The target is the SMC hinge domain of mouse structural maintenance of chromosomes protein 4.

Target sequence: PGIYGRLGDLGAIDEKYDIAISSCCHALDYIVVDSIDTAQECVNFLKKHNIGIATFIGLDKMTVWAKKMSKIQTPENTPRLFDLVKVKNEEIRQAFYFALRDTLVANNLDQATRV

Starting binder sequence: NSPLGLAAERSRPVPPDMQRRLAALRDELRSRGFDADVFGNPDPKGRVAIEIEYAPSVDAEELRRAVRDLADRYLGIPPSALNPNILFVFKRLD

Computed backbone of the complex, before any changes:
């Protein structure tokens, strides 16, 4: 209840890009929850039972990113990693923007200039 | 499409020769005035992600051009546009 799971398990990306997203985005290991209050309950539970430490993303705090998630102009063949991620649930997409922002990926640099 | 369930821990240590080349590229970028850092993230399949991290004050287009101009000399990346084993990642540090 209130816990969605590890961010990296909530989305998909073309196999071509998996090394790029995994090497630059440590937040893929963060646990996505419905609210910061749920995150606090999880932290308290982990501490009480000495289970370990986890980092959390509260979806209730992610709505601030909605306008910044809008598609941006990117160089030719240099897409934003965020735009390459496929999610089943749009509210999870906001968590991916928090994690990735406008990070770009390219497999060649010859065409990174404007056409 | 691959699921994002792949663990970040699949990265491998950077070989010493690659570490030296990445450091040289970083130093050259910094000598040109880019407040930036360069990392390599090889995987077991022989692919590598070259991560360029830069301060918000850096002009991202100028940085990308500089990296394009320097990649062959410092990283030995061929002029060919089709190297499936290498990806460049440009990440602004907020």

All structures and binding outcomes here are computational predictions, and none has been measured.

The first variant combines L87D, F90V and D94Y and is expected to be a far weaker binder than the starting baseline. Originally, binder Leu87 rests against target Tyr17, Val105 and Asn107, binder Phe90 meets target Leu109, and binder Asp94 forms a salt bridge with target Arg101. The variant cannot be placed reliably. Putting a charge on a largely nonpolar surface may be costly, but no single replacement can be blamed.

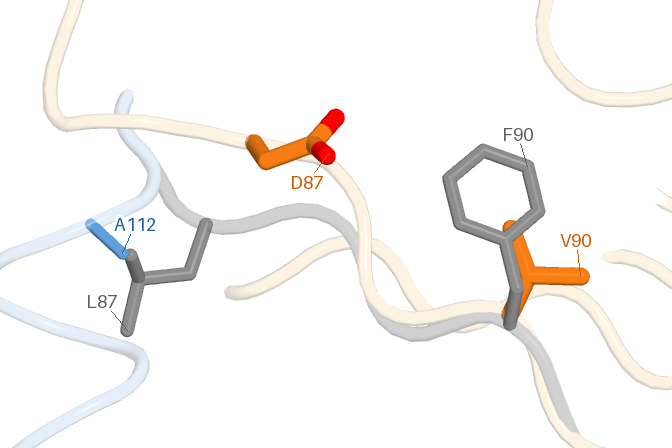
L87D and F90V near target Ala112, with the old binder overlaid on the new pose, old side chains in gray, new ones in orange and the target in blue. The close-ups each come from a single predicted structure, whose polar contacts are dashed; the text counts only contacts that most of the models share.

Making R68I, F90L and K91F together is predicted to be severely damaging. In the baseline, binder Arg68 and Phe90 both lean on target Leu109, while binder Lys91 hydrogen-bonds to the backbone of target Cys24. A phenylalanine side chain cannot make that bond, although the new complex is too uncertain to show what goes missing.

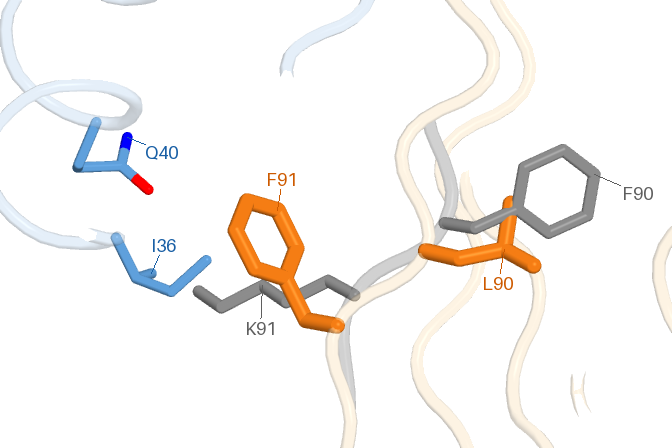
K91F and F90L in overlay, with target Ile36 and Gln40.

With S11R, R68A and L82N, the design is expected to be a stronger binder. Two previously idle binder positions engage: Arg11 hydrogen-bonds to the backbone of target Ser23, and Asn82 to target Asn108. Binder Ala68 still reaches target Leu109 despite its small size. The added polar contacts plausibly help, though their effects are not separated. All three replacements enter the baseline.

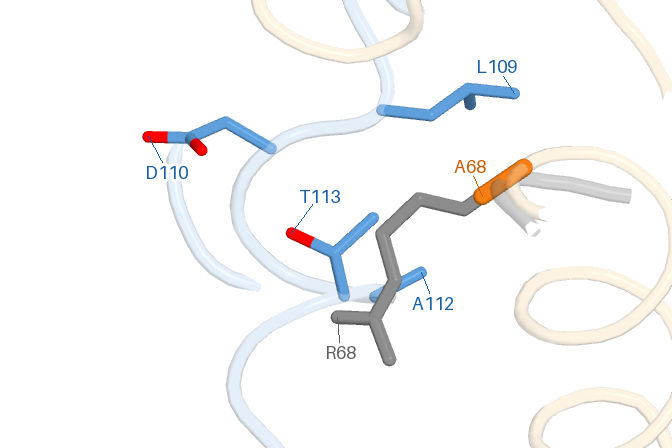
R68A with target Leu109, Asp110, Ala112 and Thr113.

S2P alone is predicted to be tolerated, with little net change. Binder Ser2 makes a backbone hydrogen bond with target Ile13 and touches target Glu15, whereas proline, which has no backbone NH, only grazes target Gly11 and Ala12. New contacts along the same binder loop may compensate. The baseline keeps serine.

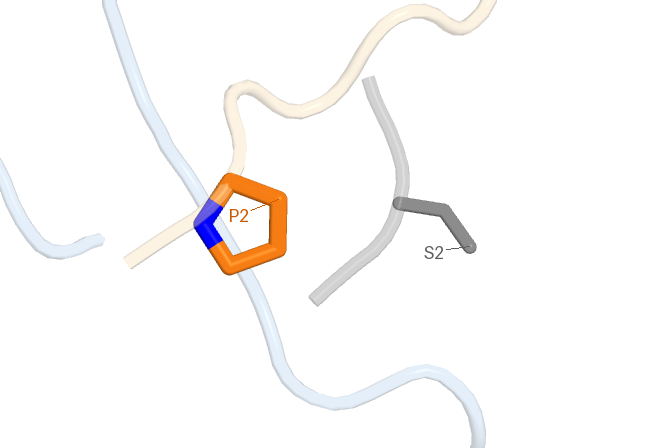
S2P, with the old binder overlaid on the new pose.

Combining S2P with E51V and E61R is predicted to be highly advantageous. Binder Pro2 has no lasting contact. Binder Val51 gives up glutamate's hydrogen bond to target Ser23 and its contact with target Cys24, while binder Arg61 settles against target Val115, which glutamate only brushed. Since S2P alone is neutral, the other two probably matter more, perhaps by removing a carboxylate from a sheltered spot and extending the helix's reach. This variant becomes the baseline.

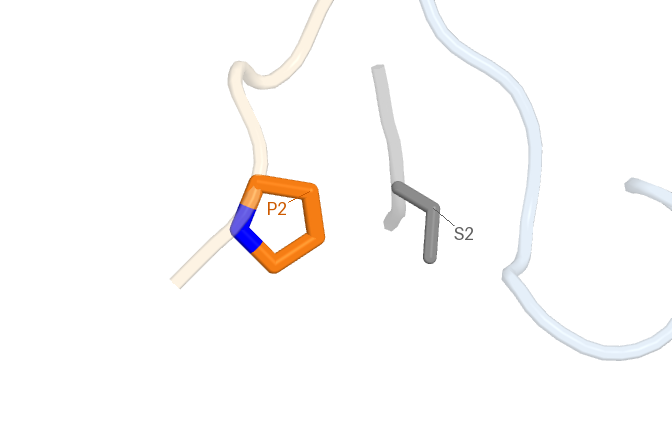
S2P in an overlay of the old binder on this variant's pose.

The set E9T, N41L and V67A leaves predicted binding about the same and is not kept. Binder Glu9 lies along target Ser22 through His26, and threonine lets go of that stretch. Binder Leu41 still touches target Ser23 without asparagine's hydrogen bond, and binder Ala67 scarcely reaches target Leu109, where valine rested. These contacts seem dispensable, or are offset as the binder's N-terminal loop rearranges.

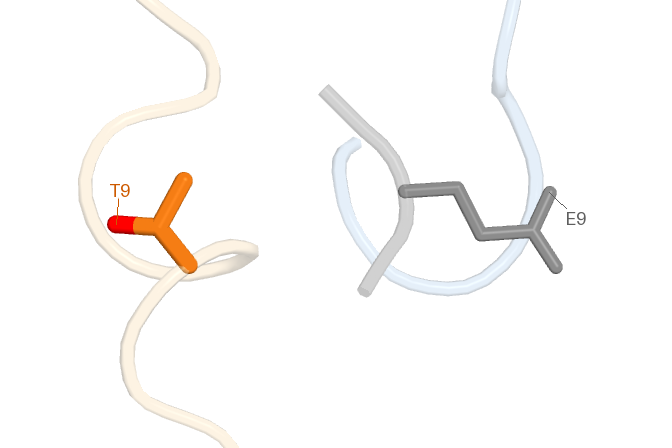
E9T, with the old binder superimposed on the new pose.

A variant carrying N83T, F90V and K91F is expected to be a much weaker binder. Binder Thr83 still hydrogen-bonds with target Asn107. Binder Val90 keeps the backbone pairing with target Leu104 but loses the ring's contact with target Leu109. Binder Phe91 trades lysine's hydrogen bond for packing against target Cys24 and Thr103. Every variant so far that shrinks binder Phe90 fares badly, suggesting that its reach matters, though K91F is also a suspect.

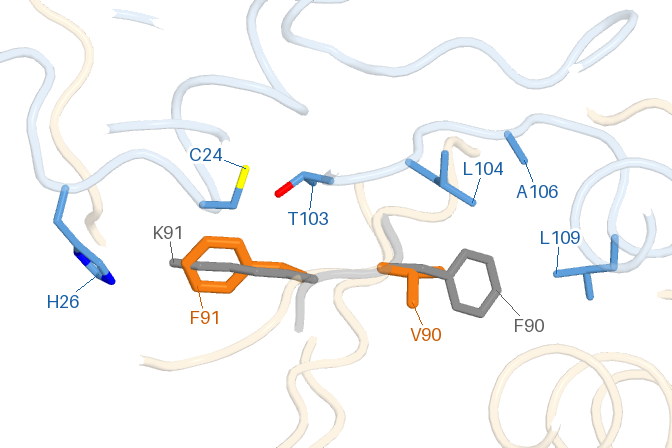
F90V and K91F with target Cys24, Thr103, Leu104 and Leu109.

The single replacement P42V is predicted to be slightly advantageous. Proline and valine both merely skim target Ile19, so direct contact does not explain the gain. Valine generally suits a strand better than proline, and a small structural adjustment may be why binder Arg11 now meets target Ile19 and Ser22. Val42 joins the baseline.

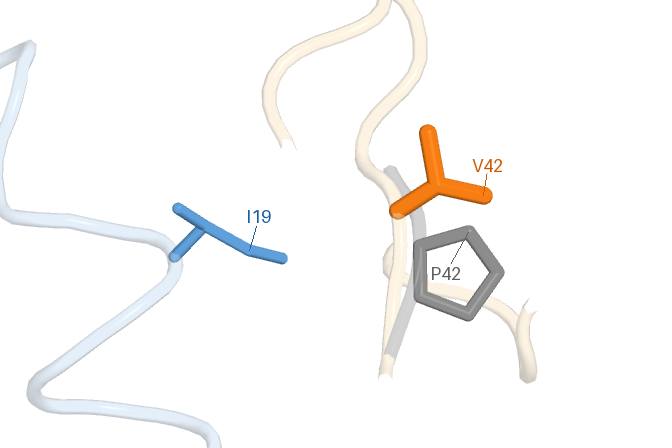
P42V beside target Ile19.

Together, P3F, V67I and F88V are predicted to be neutral. Binder Phe3 spreads over target Asp9 through Ala12, where proline had no stable contact. Binder Ile67 and Val88 both retain contact with target Leu109, and the latter preserves the backbone bond to target Ala106. The extra loop contacts bring no net benefit, possibly because others are lost, and the baseline stands.

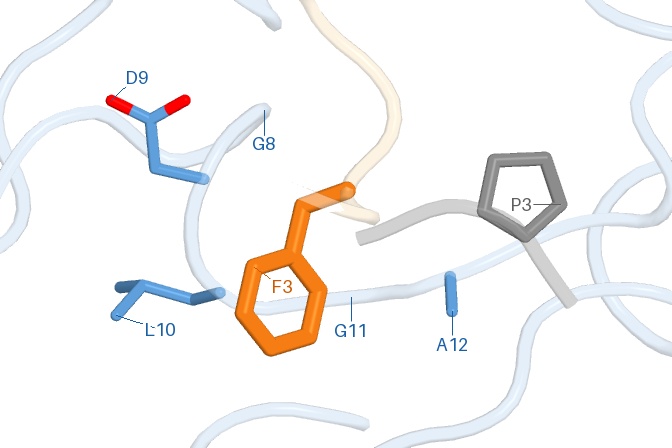
P3F in overlay, with target Gly8 through Ala12.

Restoring serine with P2S makes no appreciable difference to predicted binding. Binder Pro2 now sits against target Ala12, while serine instead hydrogen-bonds to target Ile13 and Asp18. Meanwhile, binder Arg47 loses its salt bridge with target Glu15, so gains and losses may cancel. Proline stays.

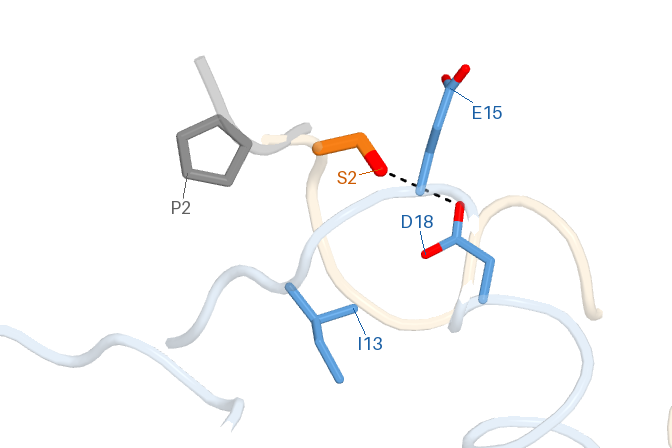
P2S in overlay, with target Ile13, Glu15 and Asp18.

P3Y, A49M and F88V yield what is expected to be a weaker binder. Binder Tyr3 gains contacts with target Ala12 and Lys86, and binder Val88 keeps phenylalanine's partners. Binder Met49 touches target Ile19 and Ala20 just as alanine does, adding bulk without new partners. Because F88V and an aromatic residue at binder position 3 were tolerated together earlier, crowding by Met49 is the likeliest explanation.

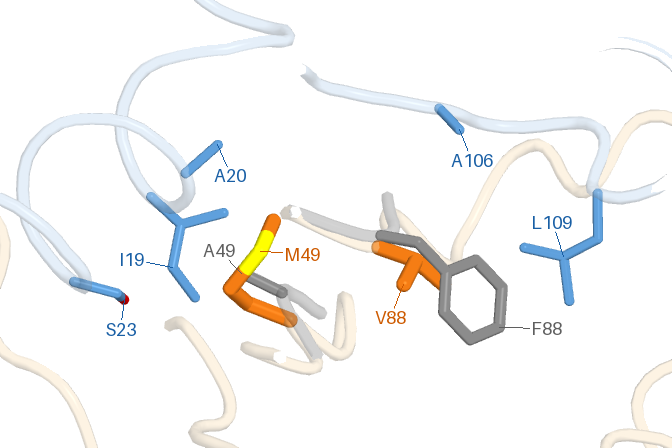
F88V and A49M with target Ile19, Ala20, Ala106 and Leu109.

The combination of P2S, L6R and N82D is predicted to be tolerated, leaving the baseline in place. Binder Leu6 nestles among target residues including Ile13, Leu28, Val85 and Phe96. Arginine leaves this nonpolar patch for a salt bridge with target Asp9, close to the like charge of target Arg6. Binder Ser2 makes little contact, and binder Asp82 still hydrogen-bonds to target Asn108. Binder Leu4 gains contacts nearby, so an adaptable loop may absorb the change.

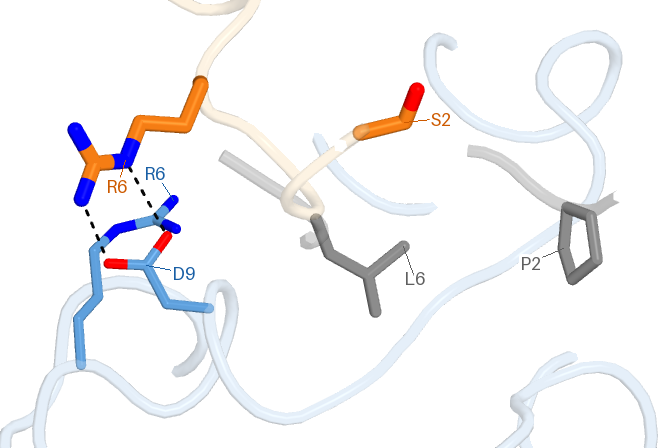
L6R and P2S in overlay, with target Arg6 and Asp9.

On its own, N82D is expected to bind about as well as the baseline and is not adopted. Aspartate packs less against target Asn108 than asparagine does but retains a hydrogen bond to it. Both side chains can accept such a bond, which may be all this position needs.

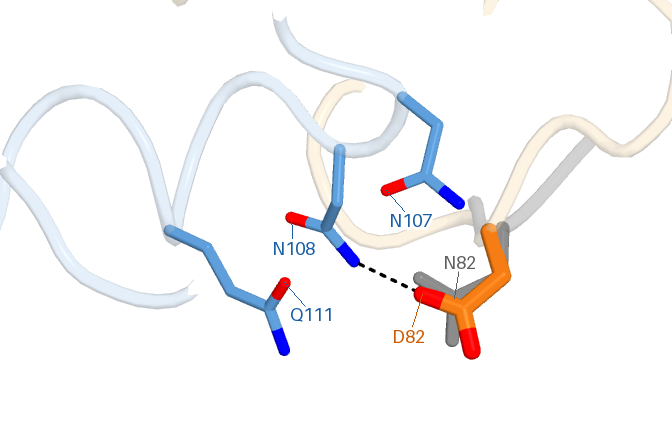
N82D with target Asn107, Asn108 and Gln111.

Introducing A7Q, N41T and K91T is predicted to be tolerated without gain, so the baseline holds. Binder Gln7 hydrogen-bonds to target Glu15 and Asp18, where alanine hardly met the target, and binder Thr41 maintains the bond to target Ser23. Binder Thr91 bonds to target Thr103 in place of Cys24. Lysine therefore seems replaceable here, at least by another polar residue.

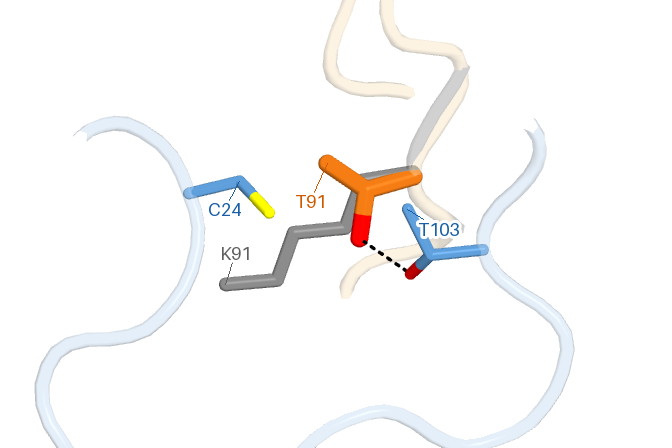
K91T with target Cys24 and Thr103.

For G5R, A49W and F88R, the prediction is a far weaker binder. Binder Arg5 forms a salt bridge with target Asp9, which glycine only brushed. Binder Trp49 contacts target Ile19 and Ser23 but loses target Ala20, and binder Arg88 abandons target Leu109 for polar bonds with target Asn107, Asp110 and Gln111. The binder also shifts on the target, possibly pushed by the bulky tryptophan. New salt bridges need not make up for a disturbed fit.

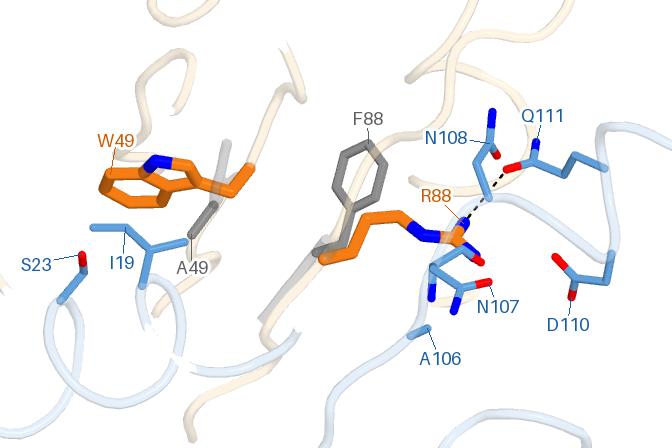
F88R and A49W with target Ile19, Ser23, Ala106, Asp110 and Gln111.

F88A by itself is predicted to be neutral and is not carried forward. Alanine loses the ring's contact with target Leu109 but preserves the backbone bond to target Ala106. This suggests that binder position 88 contributes mainly through strand pairing.

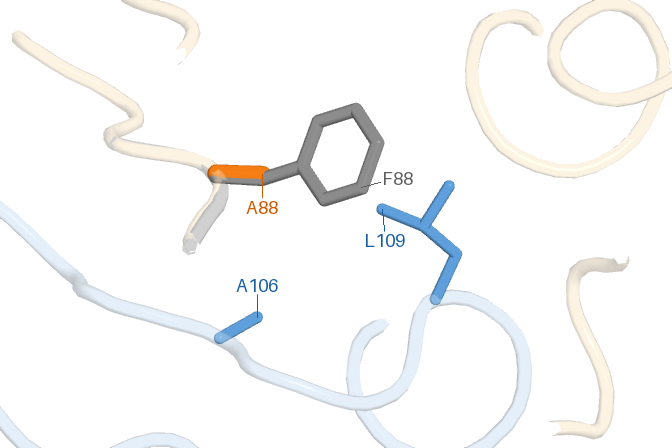
F88A with target Ala106 and Leu109.

The replacements A49L, F88L and V89L are predicted to be strongly damaging. Binder Leu49 and Leu88 keep their predecessors' partners, while binder Leu89 reaches beyond target Ala20 and Cys24 to target Leu81, Thr103 and Val105. Given the tolerance at binder position 88, excess bulk at 49, 89 or both is the likely cause. Binder Arg11 and Asn41 also lose hydrogen bonds to target Ser22 and Ser23, respectively, consistent with a poorer fit against that helix.

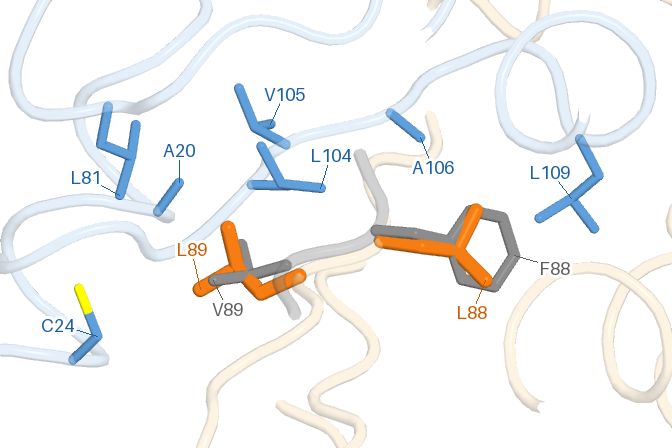
V89L and F88L with target Ala20, Cys24, Leu81, Val105 and Leu109.

The best design overall carries S2P, S11R, P42V, E51V, E61R, R68A and L82N, and is expected to be a far stronger binder than the start.

Final binder sequence: NPPLGLAAERRRPVPPDMQRRLAALRDELRSRGFDADVFGNVDPKGRVAIVIEYAPSVDARELRRAVADLADRYLGIPPSANNPNILFVFKRLD

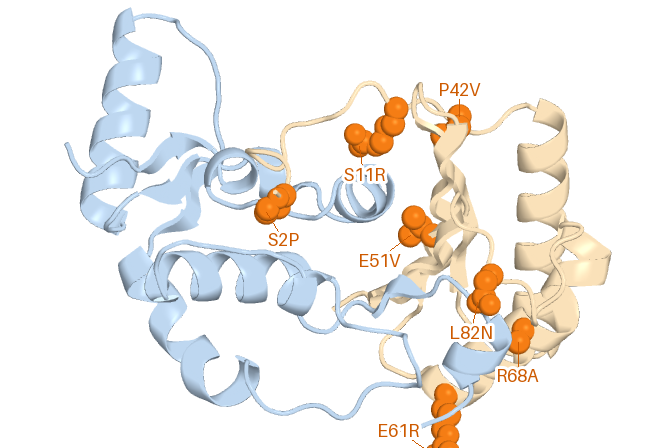
The final complex, with the target in pale blue, the binder in pale orange and side chains that differ from the start as orange spheres.

The predictions favor a binder strand whose positions 88 and 90 pair with the backbone of target Ala106 and Leu104, with nonpolar packing from binder Leu87, Val89 and Phe90. They also favor a small residue, binder Ala49, against target Ile19 and Ala20. Around this core, the preferred binder has arginine at 11 and valine at 51 near target Ser23, a hydrogen-bond acceptor at 82 for target Asn108, alanine at 68 on target Leu109, arginine at 61 on target Val115, and valine at 42. The binder's first few residues and its side chain at 88 appear more forgiving.

The changes to avoid in the binder are extra bulk at 49 or 89, a smaller side chain at 90, a charge at 87 and phenylalanine at 91. Each of these cautions is inferred from variants with several replacements, but together they suggest that this target rewards a well-fitted core more than additional contacts.